# Designing a minibinder for a DUF4313 protein

The target is a DUF4313 domain-containing protein from Alteromonadales.

Target sequence: MNVLFNGEKVALKISRGYRHMPKQPFIEAFCLDGEPYASVTVCIPNVSLGEDETVLDTNNIPDSLHSLVESGCVEYSGRTVRSGFCEYPVVRVLAPIK

Starting binder sequence: SELFREFLEKLKKAKSIEDIVEAKEIAKEIYNILASGEEISDEDYEILMEAKDAAQKVKREIVESEKDEEKRRKKPRIYQFLYFIFELIQ

Every structure and outcome here is predicted, and none comes from a measurement.

## 1. Q90L

Would Q90L tighten or loosen the grip on the target? Neither, by prediction. The binder's last residue turns from polar to hydrophobic, but neither version docks convincingly, so the starting design remains the current lead.

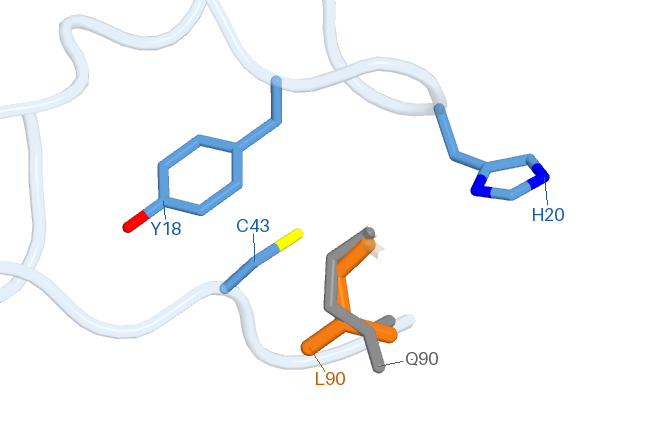
Q90L near target Tyr18, His20 and Cys43, with the old side chain gray, the new one orange and target residues blue. The close-ups each come from a single predicted structure, whose polar contacts are dashed; the description keeps to bonds found in a majority of the models.

## 2. E87D and I89V

Is the E87D and I89V design worth synthesizing for tighter binding? Probably not, as predicted binding looks unchanged. Both substitutions shorten side chains in the binder's fourth helix while preserving their chemistry, and its placement stays uncertain.

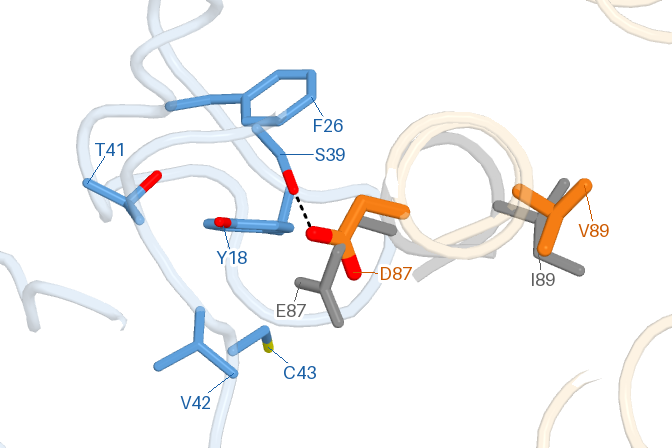
E87D and I89V, with target residues including Tyr18, Ser39 and Val42.

## 3. F84R

Does F84R make a better binder than the current lead? No, it is predicted to be poorer. An aromatic ring on helix 4 gives way to a flexible, positively charged side chain. With neither design reliably placed, no particular contact explains the loss.

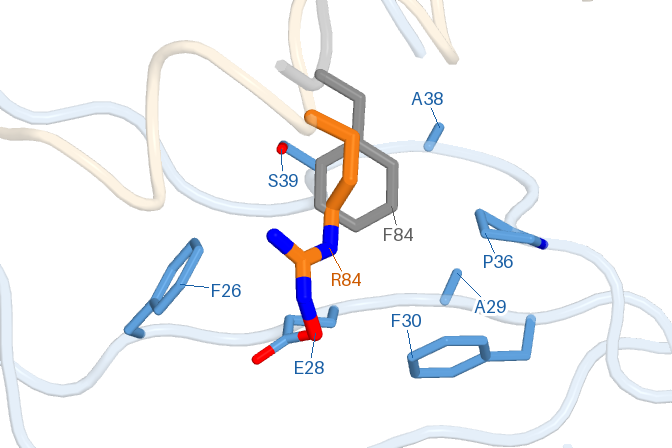
F84R beside target residues including Phe26, Glu28 and Pro36.

## 4. Q90R

Is binding stronger or weaker with Q90R? It is computed to be about equal. A positive side chain at the binder's tip settles the docking no better than leucine does, and the starting design stays.

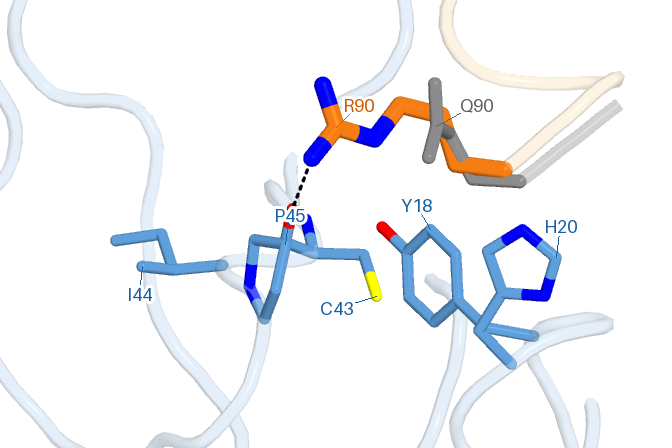
Q90R with target residues including Tyr18, His20 and Cys43.

## 5. A35K and F84Y

Do A35K and F84Y weaken or strengthen binding? They are predicted to strengthen it, and this design becomes the current lead.

A well-defined complex now appears. On binder helix 2, Lys35 forms a salt bridge with target Glu28, though it also sits near the like charge of target Lys13. Binder Tyr84 keeps an aromatic ring and adds a hydroxyl, hydrogen bonding to target Glu28 and resting against that residue, Pro36, Ala38 and Ser39. Either substitution, or both, could account for the gain.

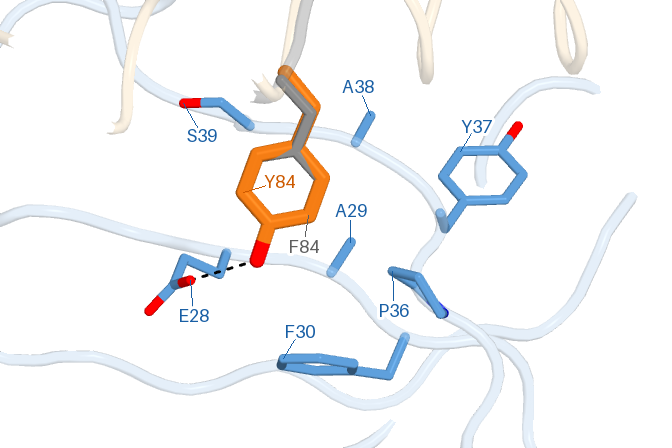
F84Y among target residues including Glu28, Pro36, Ala38 and Ser39.

## 6. P76I and E87M

Would P76I and E87M, both on helix 4, tighten or loosen the grip? They are expected to loosen it. Binder Pro76 has no lasting target contact, but Glu87 hydrogen bonds to target Tyr18 and the backbone of Cys43. Methionine is a poor replacement for those polar bonds, which may be why the docking turns uncertain, although the proline change could contribute.

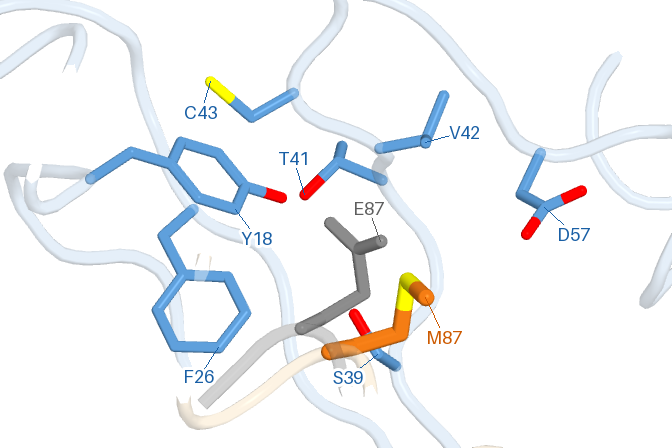
E87M with target residues including Tyr18, Val42 and Cys43.

## 7. Y31K and K35E

Is a design with Y31K and K35E worth making? No, it is predicted to bind worse. Binder helix 2 loses both the Tyr31 ring that lies against target Pro36 and the Lys35 salt bridge, and the complex is no longer well defined. The new glutamate might also repel target Glu28, but these effects cannot be separated.

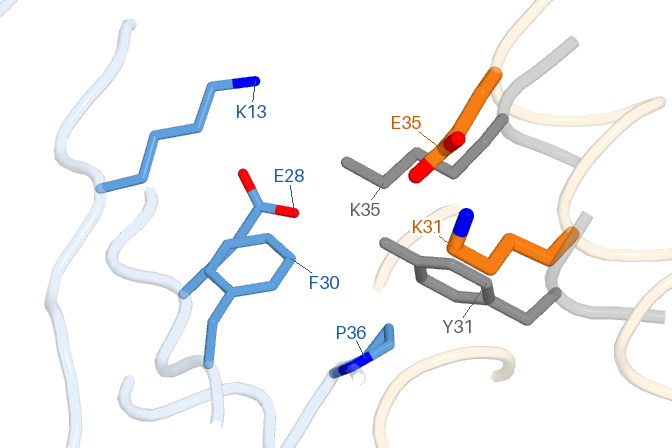
Y31K and K35E beside target Lys13, Glu28, Phe30 and Pro36.

## 8. V58I

Does V58I improve on the current lead? Yes, it is the better binder by prediction, and it carries forward. Neither valine nor isoleucine at this helix 3 position touches the target consistently, so the contacts do not explain the gain.

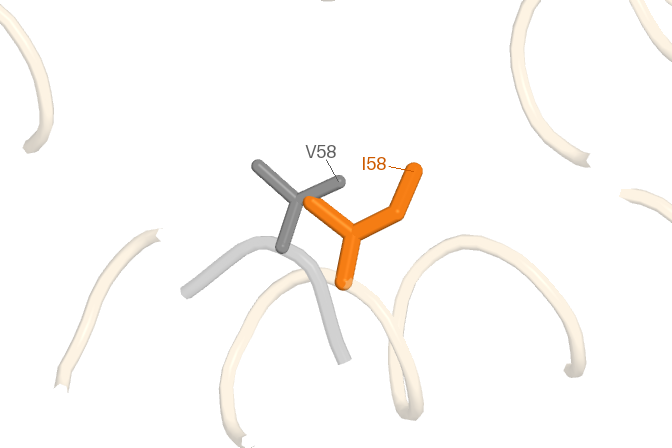
V58I, with no target residue close enough to draw.

## 9. F81R

Stronger or weaker: which describes binding with F81R? Far weaker, the prediction says. Binder Phe81, on helix 4, lies against target Pro36, whereas arginine only grazes target Cys31, Pro36 and Tyr37. Aromatic faces pair well with proline rings, and losing that fit probably outweighs the new packing between binder Glu87 and target Tyr18.

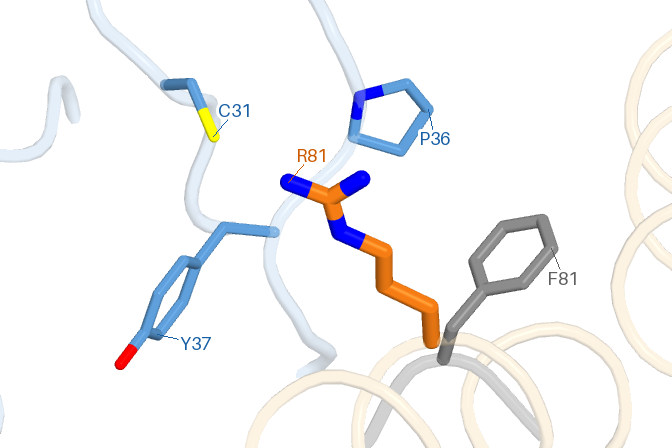
F81R beside target Cys31, Pro36 and Tyr37.

## 10. E87F

Does E87F weaken or strengthen binding? It weakens predicted binding greatly. A phenyl ring cannot reproduce the hydrogen bonds from binder Glu87 to target Tyr18 and the Cys43 backbone, and the binder no longer finds a reliable position. Those bonds seem to anchor helix 4.

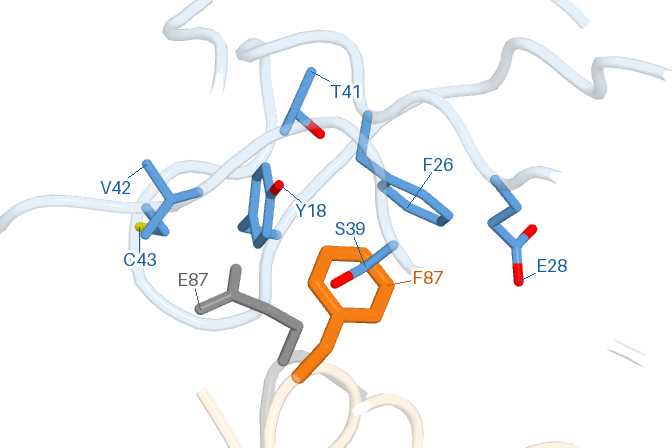
E87F among target residues including Tyr18, Ser39, Val42 and Cys43.

## 11. Q80L

Would Q80L tighten or loosen the grip? It tightens the modelled grip by a large margin and joins the current lead.

On helix 4, binder Gln80 sits against target Tyr37 and Asn60 and hydrogen bonds to the Asn60 backbone. Leucine gives up that bond but keeps both neighbors, while binder Lys75 gains contact with target Asn60. The site probably rewards hydrophobic packing more than a hydrogen bond, since burying an amide means stripping away its water.

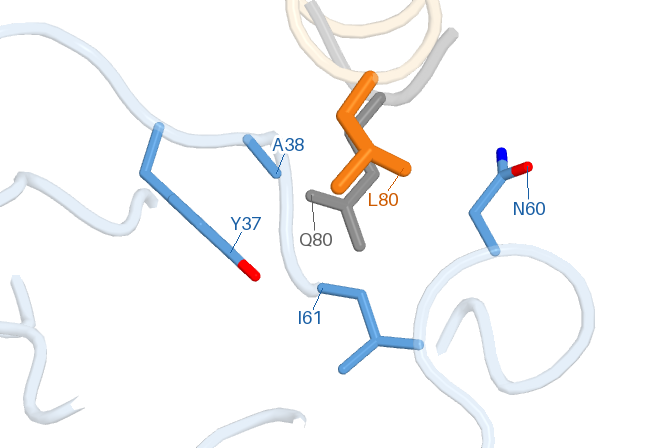
Q80L beside target Tyr37, Ala38, Asn60 and Ile61.

## 12. K75M

Is K75M worth synthesizing for tighter binding? Likely yes: predicted binding improves, and the substitution is kept.

Binder Lys75, on helix 4, hydrogen bonds to the backbone of target Asn59 and touches Asn60, while methionine holds no steady contact. Elsewhere, however, binder Tyr45 now meets target His20, binder Leu80 reaches target Ala38, and binder Tyr83 meets target Asn60. The benefit may come from the binder settling differently.

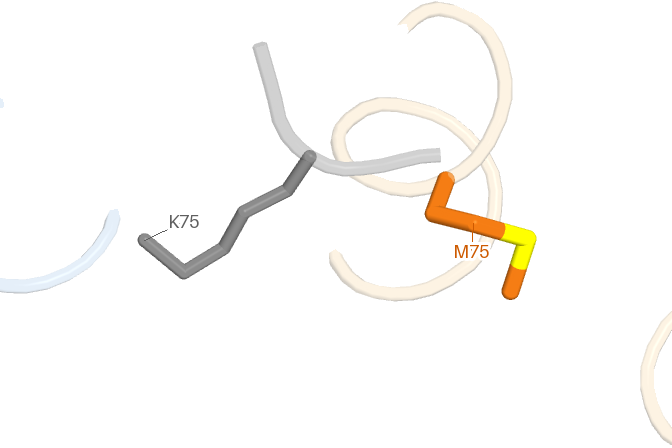
K75M with the old binder laid onto the new pose and no target residue close enough to draw.

## 13. P76L and Y83N

Do P76L and Y83N give a better binder than the current lead? Yes, according to the prediction, and both helix 4 substitutions carry forward.

Binder residue 76 has no stable target contact before or after. At position 83, a bulky ring against target Asn60 becomes a small amide that hydrogen bonds to target Asp57. Binder Lys59 also gains a hydrogen bond to target Asn60, while binder Glu87 loses packing against target Tyr18. The new bonds plausibly help, but neither substitution is tested alone.

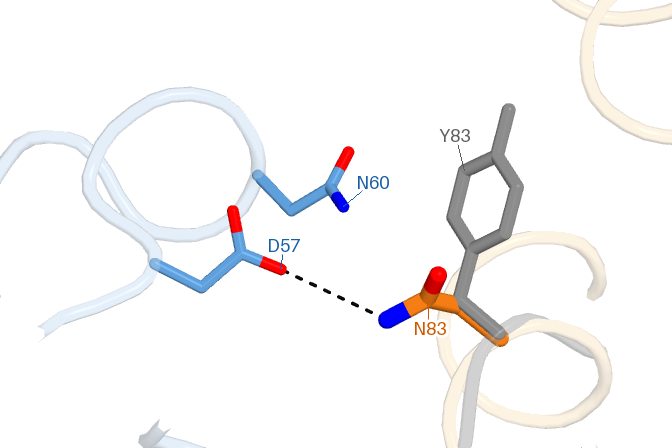
Y83N beside target Asp57 and Asn60.

## 14. K35A

Is binding stronger or weaker with K35A? About equal in the prediction, so the binder retains Lys35. Alanine removes both the attraction to target Glu28 and the like-charge encounter with target Lys13, which may roughly cancel. This hints that F84Y matters more in design 5, although the binder has changed since then.

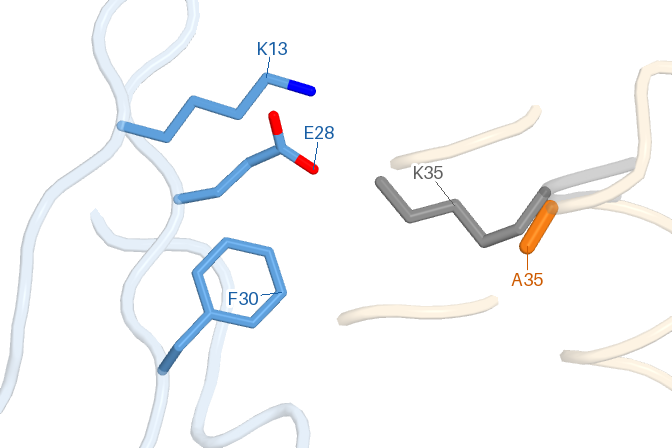
K35A near target Lys13, Glu28 and Phe30.

## 15. E87Y

Does E87Y weaken or strengthen binding? Computed binding is far weaker. Tyrosine still touches target Ser39 but loses the hydrogen bonds to target Tyr18 and Cys43 and the packing against Val42.

The interface also rearranges: binder Lys24 and Arg77 gain salt bridges to target Glu35, while binder Lys35 and Asn83 lose their partners. Even with a hydroxyl, a ring seems unable to replace this glutamate.

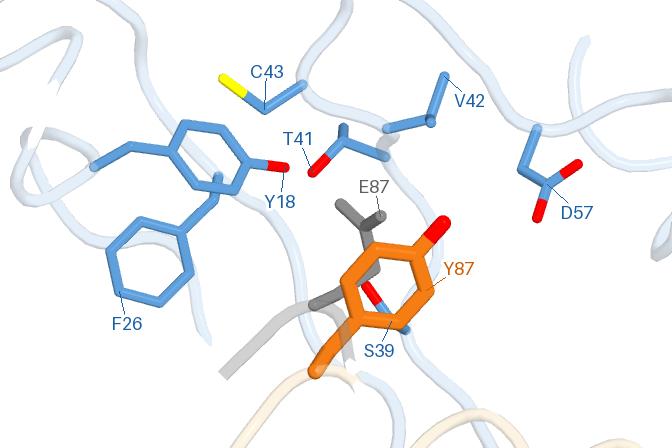
E87Y among target residues including Tyr18, Ser39, Val42 and Cys43.

## 16. L80A and I89K

Would L80A and I89K tighten or loosen the grip? They are predicted to loosen it sharply. Binder Leu80 nestles against target Tyr37, Ala38 and Asn60, whereas alanine scarcely reaches the first two. Binder residue 89 only brushes target Arg19 and His20 in either form, so the lost leucine packing is the likelier cause, though it is not isolated here.

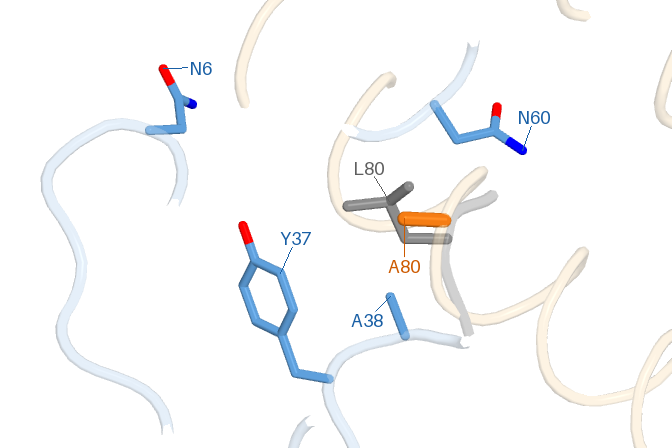
L80A with target Asn6, Tyr37, Ala38 and Asn60.

## 17. K24R and I89L

Is the K24R and I89L design worth making? Probably not, since expected binding is about the same. Both substitutions are conservative and peripheral: binder residue 24, on helix 2, has no persistent target contact, and residue 89 still skims target Arg19 and His20. The bond from binder Asn83 to target Asp57 disappears without evident cost.

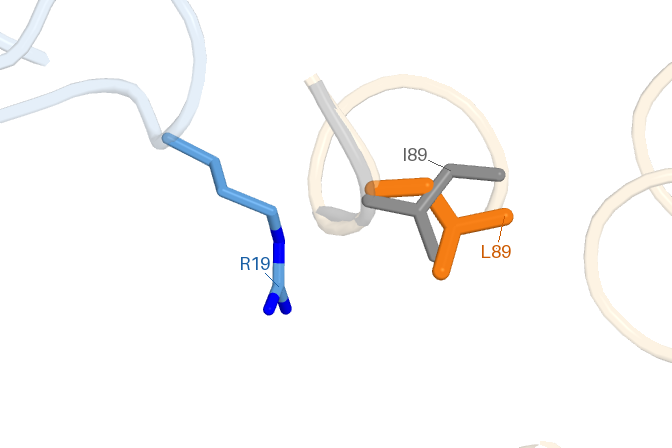
I89L near target Arg19.

## 18. F81W

Is the F81W design a better binder than the current lead? No, they are predicted to be on par, and Phe81 stays.

Tryptophan preserves the aromatic contact with target Pro36 and hydrogen bonds to target Glu35, which also gains a salt bridge from binder Lys24. Meanwhile, binder Lys35 and Asn83 lose their target contacts, so gains and losses may balance.

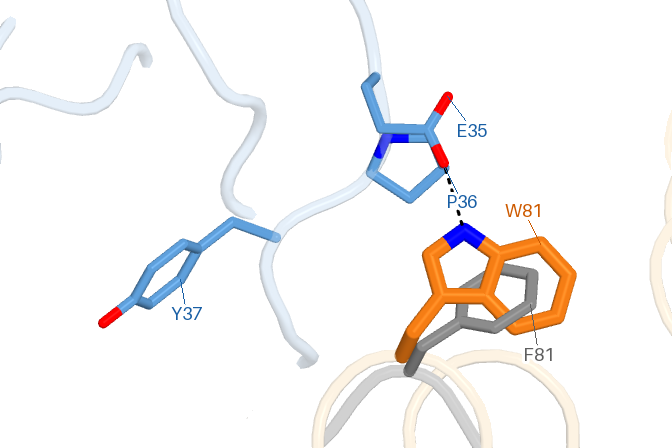
F81W beside target Glu35, Pro36 and Tyr37.

## What this target wants from a binder

The best overall is design 13, which carries A35K, V58I, K75M, P76L, Q80L, Y83N and F84Y. It is predicted to bind far better than the start, with a confidently modelled interface.

Final sequence: SELFREFLEKLKKAKSIEDIVEAKEIAKEIYNILKSGEEISDEDYEILMEAKDAAQKIKREIVESEKDEEKRRKMLRIYLFLNYIFELIQ

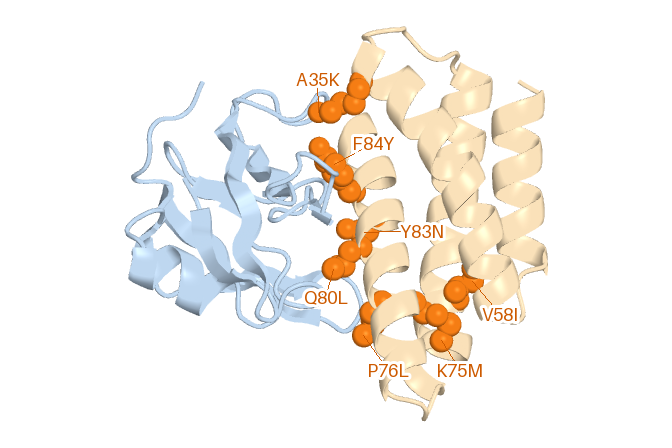
The final complex, with the target pale blue, the binder pale orange and side chains that differ from the start as orange spheres.

The predictions favor an interface carried by binder helix 4. They favor leucine at position 80 against target Tyr37, Ala38 and Asn60, phenylalanine or tryptophan at 81 against target Pro36, and glutamate at 87 to hydrogen bond with target Tyr18 and the Cys43 backbone. Tyrosine at binder position 84, introduced as part of a pair, combines ring packing with a bond to target Glu28.

Binder Lys35 and the Asn83 hydrogen bond look dispensable. Ile58 and Met75 each improve the binder's predicted affinity without steady target contact, so positions outside the interface deserve attention too.

On the binder, the predictions argue against arginine at 81 or 84, aromatic rings at 87 and, probably, a side chain as small as alanine at 80.